# A minibinder against UPF0235 protein ENN35_05665

The binder covers a patch of β-strands and adjoining loops on the bacterial UPF0235 protein ENN35_05665, where nonpolar side chains lie among polar and charged ones. The 81-residue binder meets this surface with two helices, here called helix 1 and helix 2, and the loop connecting them.

Target sequence: MLHITEKNGGVIFAVRVLPRSSRSEIAGLHGGALKVRITAAPVEGKANEACVACIADFLGVPKSRVEIIAGSTAKNKRLFVAGMTRTQVESRINDL

Starting binder: MRVIERDGARVELRREGDRVVYRLEARGVPPRVVERFRALIEEFVRDLEAMGQEIVDDEILDLILADLFEHFERIEEEESQ

A model of the two together, with the target as the first chain:
């Protein structure tokens, strides 16, 4: 299960970024975190941009609503997504 | 102030206004592991300071401490090979 915290009109959860993949996609769950495949090399700026874009597309929100709270230089990142509920995120996860 | 102590390392985090302050104590931890862990904590602190105070509260600091200690475990594994 994805561990989701609701806060300040949004949600907080962990992602694990898998760089240098053949395509960008949400690849399931790992240890309470959402696995995110990206095609970009593991260069900090590019990996973060790709991760944010992938998450935003998956959740159906603008990229500006997705922020990295911590872990911008790490594969395991903690994200905040404004304007969403736990139920909305869980619904998207269930459709995977 | 939020705290986790595990495997010889103790990390304190607290938000002080616009700042996030940390303290790392390590006993019986190889110097290379301590060096890598401290660098990671400082990067996380920088990220947290950039976030709004409404989002980074004690509950979130507890989550970040847990995240940091997952990384600590990986650092220990890598250095021990």
């Amino acid at each position: 299960m994805l561990h989701i915290t609701e806060k300040n009109g949004g949600v907080i959860f962990a992602v694990r970024v898998l760089p240098r993949s053949s395509r960008s996609e949400i690849a399931g769950l790992h240890g309470g975190a959402l696995k995110v495949r990206i095609t970009a090399a593991p260069v900090e700026g590019k990996a973060n941009e790709a991760c944010v874009a992938c998450i935003a597309d998956f959740l159906g929100v603008p990229k500006s609503r997705v922020e990295i709270i911590a872990g911008s230089t790490a594969k395991n990142k903690r994200l905040f997504v404004a304007g969403m509920t736990r139920t909305q995120v869980e619904s998207r996860i269930n459709d995977l | 102030m939020r705290v986790i102590e595990r495997d010889g390392a103790r990390v304190e985090l607290r938000r002080e206004g616009d700042r996030v302050v940390y303290r790392l104590e390590a006993r019986g931890v190889p110097p290379r592991v301590v060096e890598r862990f401290r660098a990671l904590i400082e990067e996380f602190v920088r990220d947290l300071e950039a976030m709004g105070q409404e989002i980074v509260d004690d509950e979130i600091l507890d989550l970040i401490l847990a995240d940091l200690f997952e990384h600590f475990e990986r650092i220990e594994e890598e250095e021990s090979q």

Every structure and outcome here is computed, with no laboratory measurement behind it. Each variant is made from, and compared with, the template, meaning the best design so far. Replaced residues always belong to the binder, and the residues they contact to the target.

## The helix faces

In helix 1, Glu43 hydrogen-bonds to target Thr73. In helix 2, Leu63 grazes Thr5 and Arg78, and Ile64 lies against Arg78. Do Glu43→Gln, Leu63→Met and Ile64→Glu together help, hurt or leave binding unchanged?

Result: They hurt predicted binding badly, and no reliable bound arrangement emerges. Putting a charge in place of Ile64's nonpolar surface may be costly, but the replacements cannot be judged separately.

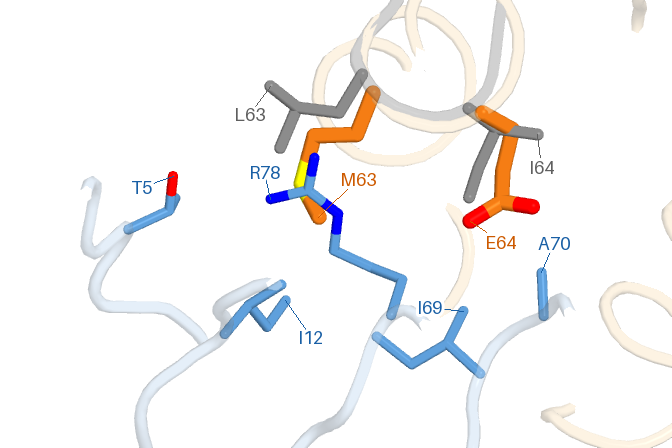
Leu63→Met and Ile64→Glu, laid onto the earlier design's pose near target Ile12, Ile69 and Arg78, with old side chains gray, new ones orange and target residues blue. Only one of the repeated predictions is pictured each time, with dashes for its possible hydrogen bonds; the text goes by what most predictions agree on, which may be fewer bonds.

Arg74, in helix 2, sits near the equally positive target Arg16. Does Arg74→Asp make the association less stable?

Result: No, the modelled association becomes more stable, and this variant becomes the template. Asp74 only brushes target Lys75, so the likely benefit is relief from charge repulsion. Binder Phe44 also gains contact with Ala74, and Leu63 with Arg78.

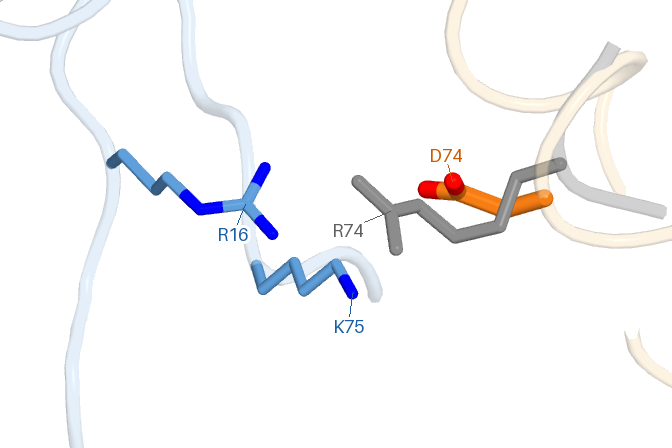
Arg74→Asp with target Arg16 and Lys75.

Leu40, in helix 1, skims target Ala74. In helix 2, Asp67 forms a salt bridge with Arg78, and His71 rests on Asn76. With Leu40→Ala, Asp67→Glu and His71→Phe, is binding tightened or loosened?

Result: Greatly loosened, by the look of the prediction, which finds no dependable placement. A longer acid might misalign the salt bridge, and phenylalanine lacks histidine's hydrogen-bonding atoms, but neither cause is isolated.

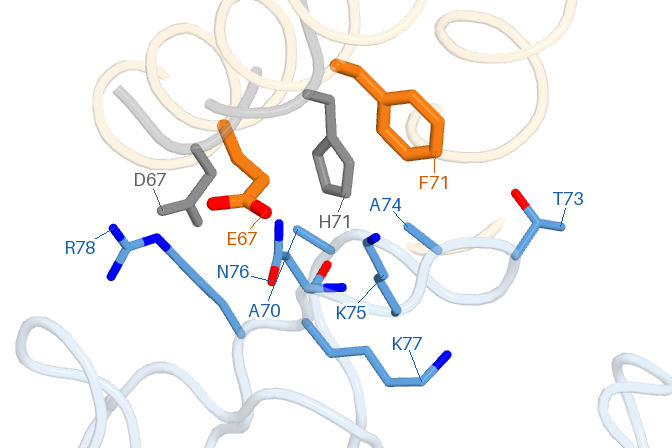
His71→Phe and Asp67→Glu near target Asn76 and Arg78.

## The connecting loop and helix 1

Ile55, in the connecting loop, nestles against target Asn8 and Phe80. After Ile55→Ala, does the binder attach better than before?

Result: No, it is predicted to attach far less well. Ala55 scarcely reaches Asn8, and binder Leu48, Glu54 and Asp57 lose packing contacts too. A large nonpolar side chain here probably seats the whole loop.

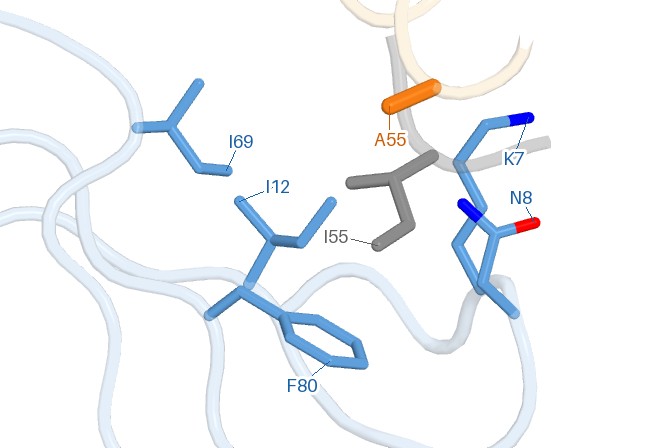
Ile55→Ala with target Asn8, Ile12 and Phe80.

Leu48, in helix 1, leans on target Ala70. Is the Leu48→Phe variant worse at binding than the template?

Result: Yes, much worse in the prediction. Phe48 makes no lasting target contact, while binder Phe44 loses its packing against Gly71 and Ala74, and Asp47 against Ala70. Despite new contacts elsewhere, the ring seems too bulky for the helix to sit closely.

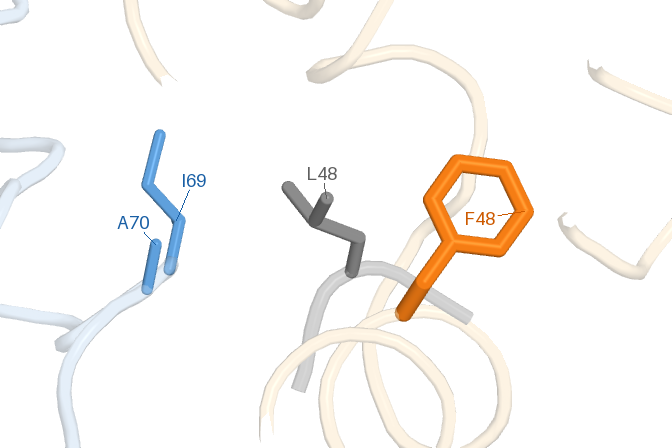
Leu48→Phe with target Ile69 and Ala70.

## Around target Asn76 and Arg78

Glu70, in helix 2, lightly touches target Asn76. Is binding lost with Glu70→Leu?

Result: No, predicted binding is preserved, and the template stays. Leu70 finds no consistent partner, suggesting that this position contributes little.

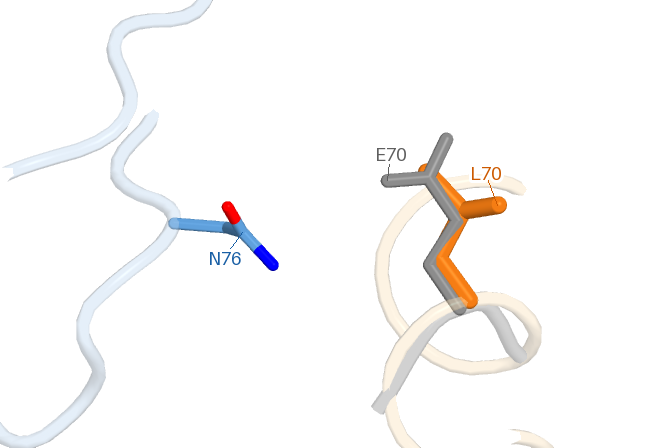
Glu70→Leu with target Asn76.

Leu48 contacts target Ala70, Asp67 pairs with Arg78, and Glu70 grazes Asn76. Is the combination of Leu48→Phe, Asp67→Leu and Glu70→Ile helpful, harmful or neutral?

Result: Very harmful to predicted binding, leaving the binder's position uncertain. Phe48 is damaging by itself, so the added cost of removing the salt bridge is unknown.

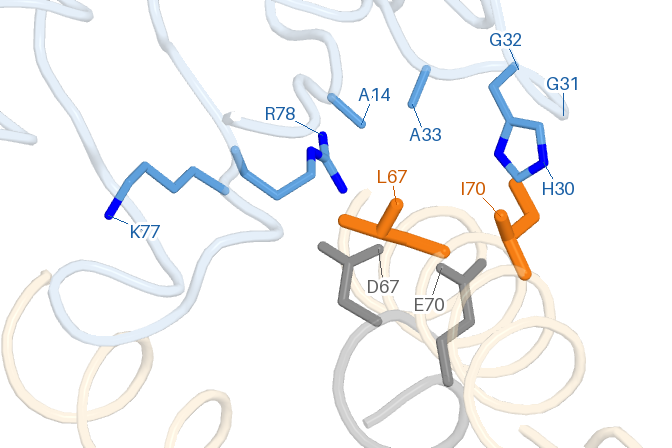
Asp67→Leu and Glu70→Ile near target Lys77 and Arg78.

His71, in helix 2, rests on target Asn76 without a hydrogen bond. Does His71→Asn destabilize the association?

Result: No, the computed association is more stable, and this becomes the template. Asn71 keeps the packing and hydrogen-bonds to Asn76's backbone and side chain. Its compact amide, both donor and acceptor, seems to let the helix settle, as binder Asp67 now packs against Arg78 and Glu70 against Asn76.

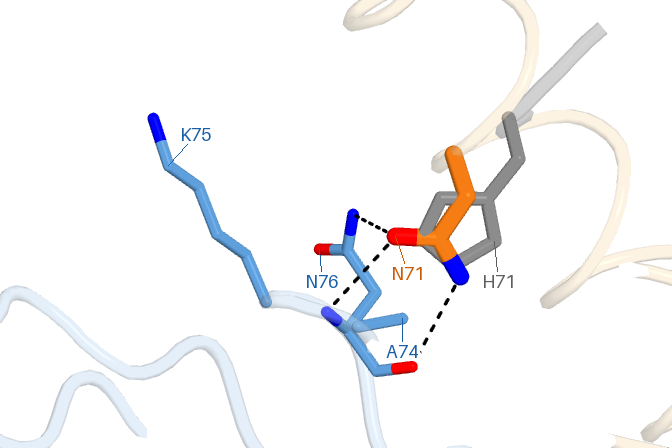
His71→Asn with target Ala74, Lys75 and Asn76.

## The Lys7 edge and the binder's loops

Glu59, in helix 2, forms a salt bridge with target Lys7. Does Glu59→Lys tighten or loosen binding?

Result: Seemingly neither in the model, so the template stands. The bridge disappears, as does binder Ile60's contact with Lys7. A flexible lysine can probably turn away from the like charge.

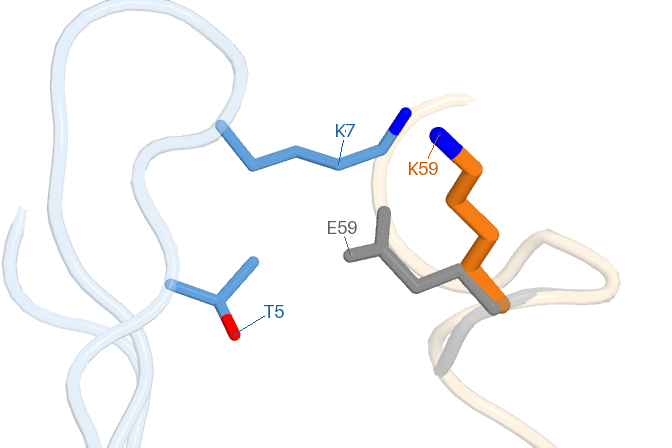
Glu59→Lys with target Thr5 and Lys7.

Asp57, in the connecting loop, packs against target Lys7 and forms a salt bridge with it. Does the binder attach better after Asp57→Asn?

Result: No, it is expected to attach about as before, and the replacement is not kept. Asn57 only skims Lys7, and binder Glu59's bridge goes too. These charge pairs may be worth little because water competes for them.

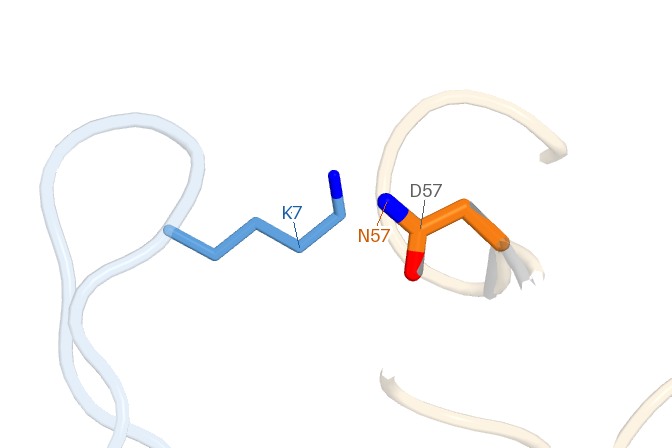
Asp57→Asn with target Lys7.

Met1, at the binder's N-terminus, has no regular contact with the target. Does the Met1→Pro variant bind worse than the template?

Result: No, their predicted binding is comparable. Pro1 likewise stays out of the interface, and the template is unchanged.

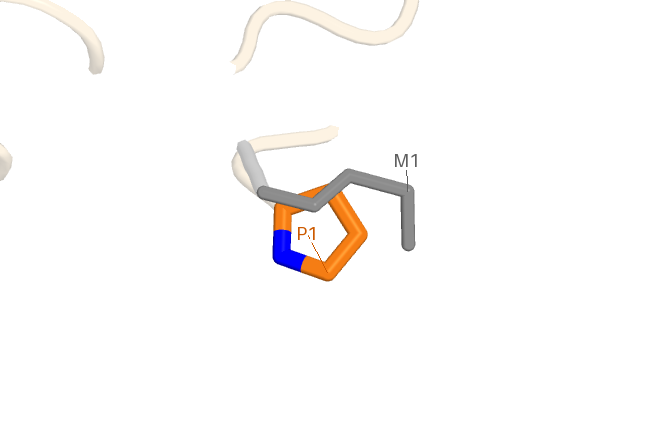
Met1→Pro, with no target residue close enough to be drawn.

Val56, in the connecting loop, just reaches target Ile69. Is binding lost with Val56→Ala?

Result: No, it is preserved in the model, and the template remains. Ala56 drops the faint contact. Binder Asp47 loses its hydrogen bonds to Ser72 and Leu48 its packing on Ala70, but Glu43 gains bonds to the backbone of Ser72 and Thr73, perhaps compensating.

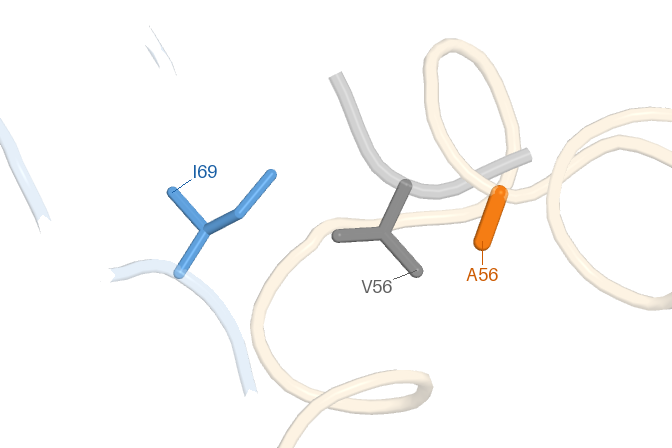
Val56→Ala with target Ile69.

## The helices along target Thr73 to Arg78

Glu43 lies against target Thr73 and Leu63 against Arg78, while Asn71 hydrogen-bonds to Asn76. Do Glu43→Arg, Leu63→Asp and Asn71→His help, hurt or make no difference?

Result: They hurt predicted binding severely, and no trustworthy complex forms. Restoring histidine undoes an earlier gain, but the design tolerated it before, so the new charges probably contribute.

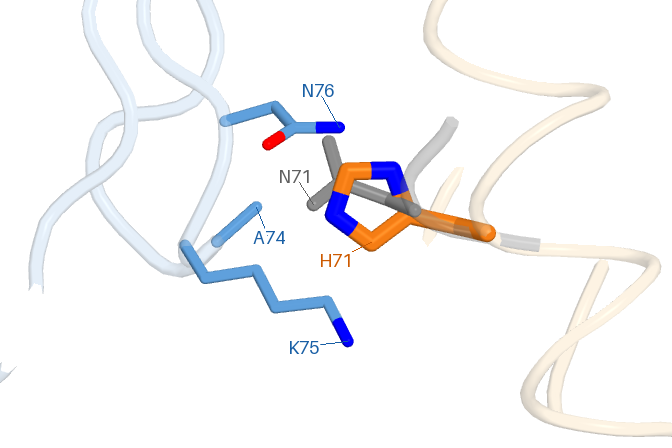
Asn71→His with target Ala74, Lys75 and Asn76.

Asp67 both packs against target Arg78 and forms a salt bridge with it. Does Asp67→Trp make the association less stable?

Result: Yes, far less stable in the prediction, with no settled binding position. Tryptophan removes the charge and adds bulk. Since the variants carrying glutamate or leucine here also fare badly, a short acid seems preferred, although those include other replacements.

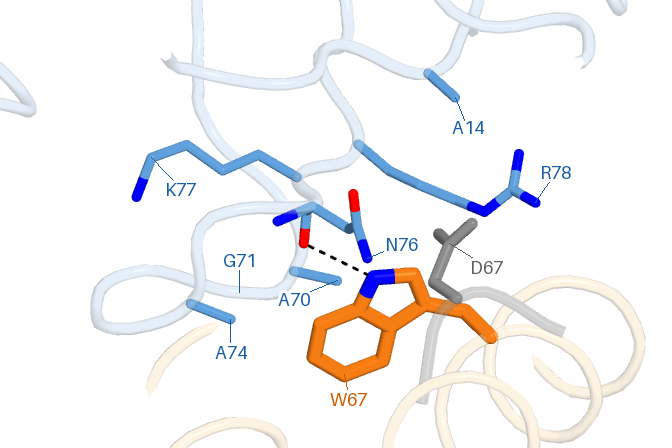
Asp67→Trp near target Ala70, Asn76 and Arg78.

## Beside target Asn8 and the Glu67–Ala70 strand

Glu54, in the connecting loop, touches target Asn8. With Glu54→Leu, is binding tighter or looser?

Result: Apparently neither, as computed, and the template stays. Leu54 loses the contact while binder Met51 gains one with Glu67, so the Glu54 contact looks dispensable.

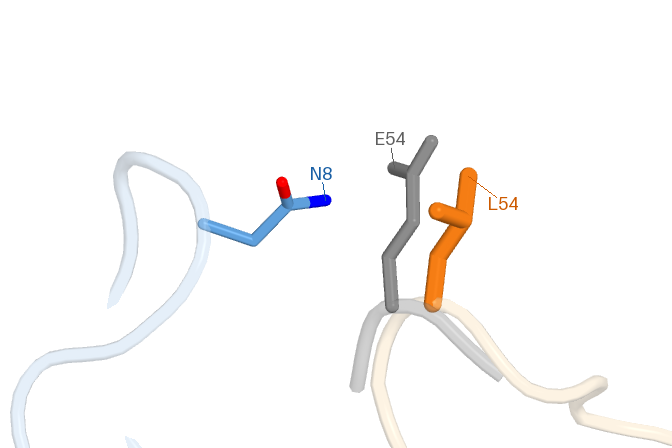
Glu54→Leu with target Asn8.

Phe44, in helix 1, covers target Ala70 and Gly71. After Phe44→Ser, does the binder attach better?

Result: No, predicted attachment is about as before, and serine is not carried forward. Ser44 merely brushes Ile69, Ala70 and Gly71, and binder Asp47 loses its bonds to the target backbone. New packing by binder Leu40, Glu43 and Met51 may offset this.

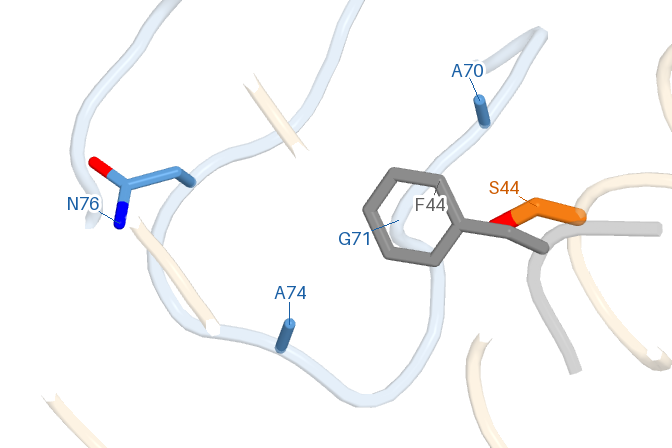
Phe44→Ser with target Ala70, Gly71 and Ala74.

Phe44 covers target Ala70 and Gly71, Ile55 contacts Asn8, Ile69 and Phe80, and Val56 grazes Ile69. Is the variant with Phe44→Glu, Ile55→Ser and Val56→Ile worse at binding than the template?

Result: Yes, it is predicted to be far worse, with no convincing docked structure. Shrinking Ile55 is a plausible cause, given the alanine result, though a charge against Ala70 may also be unwelcome.

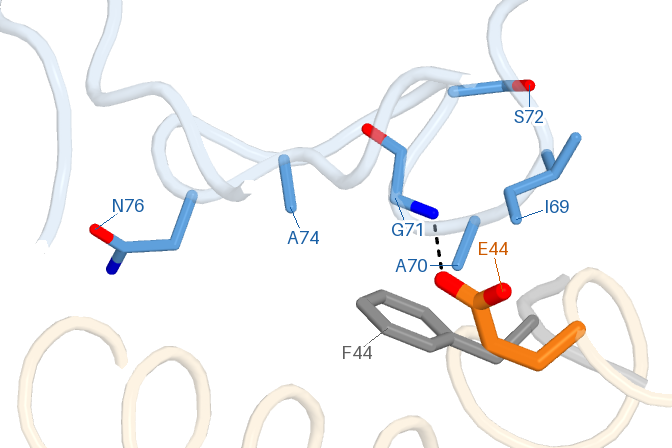
Phe44→Glu near target Ile69, Ala70 and Gly71.

Met51, in the connecting loop, lies on target Ile69. Is binding lost with Met51→Arg?

Result: No, modelled binding holds steady, and the template is retained. Arg51 keeps the Ile69 contact and adds a salt bridge to Glu67. As at Lys7, a charge pair seems to count for little.

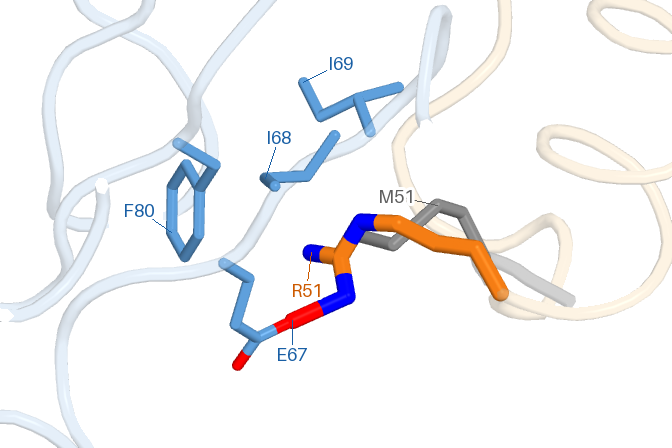
Met51→Arg with target Glu67 and Ile69.

Asp47, in helix 1, packs against target Ala70 and hydrogen-bonds to Gly71 and Ser72. Met51 lies on Ile69, and Ile55 on Asn8, Ile69 and Phe80. Are Asp47→Glu, Met51→Tyr and Ile55→Phe together helpful, harmful or neutral?

Result: Helpful to predicted binding, and this becomes the template. Glu47 keeps the aspartate's contacts, Tyr51 adds a hydrogen bond to Glu67, and Phe55 extends its reach to Lys7 and Ile12, although binder Glu59's salt bridge is lost. Fuller packing is a likely reason, but no single replacement can take the credit.

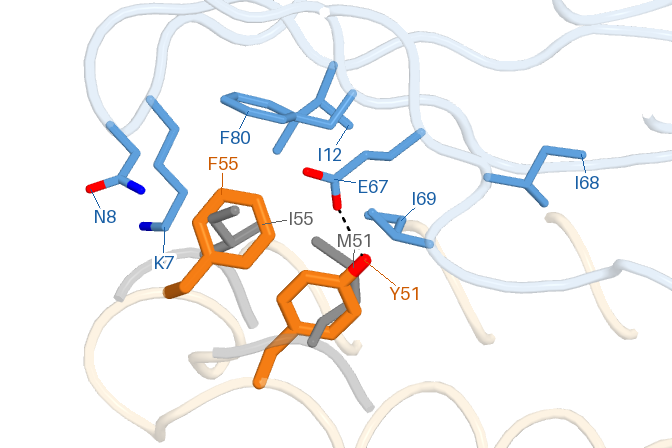
Ile55→Phe and Met51→Tyr with target Lys7, Ile12, Glu67, Ile69 and Phe80.

## The whole interface

The best design overall carries Asp47→Glu, Met51→Tyr, Ile55→Phe, His71→Asn and Arg74→Asp. It is predicted to bind far better than the starting design, with a confidently modelled interface.

Final binder: MRVIERDGARVELRREGDRVVYRLEARGVPPRVVERFRALIEEFVRELEAYGQEFVDDEILDLILADLFENFEDIEEEESQ

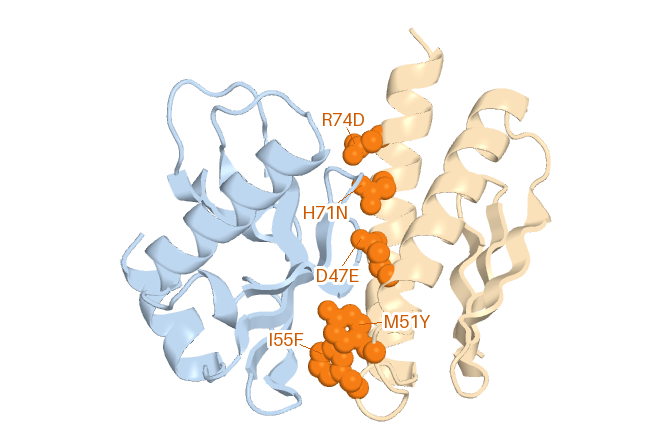
The final complex, with the target pale blue, the binder pale orange and side chains that differ from the start as orange spheres.

What does this target want from a binder? The predictions favor a large nonpolar side chain at binder position 55, over target Ile12, Ile69 and Phe80, and leucine at 48 against Ala70. Nearby, the best design uses an acid at 47 to bond with Gly71 and Ser72, and tyrosine at 51 to reach Glu67, though neither is tested alone.

Along helix 2, they favor aspartate at 67 for target Arg78, flanked by nonpolar Leu63 and Ile64, and asparagine at 71 for Asn76. Aspartate suits position 74, which in the final model forms a salt bridge with Arg16 and a hydrogen bond with Asn76.

Binder positions 1, 44, 54, 56, 57, 59 and 70 each tolerate the single replacement tried. The predictions argue against a small side chain at 55, bulky rings at 48 or 67, and a positive charge facing target Arg16.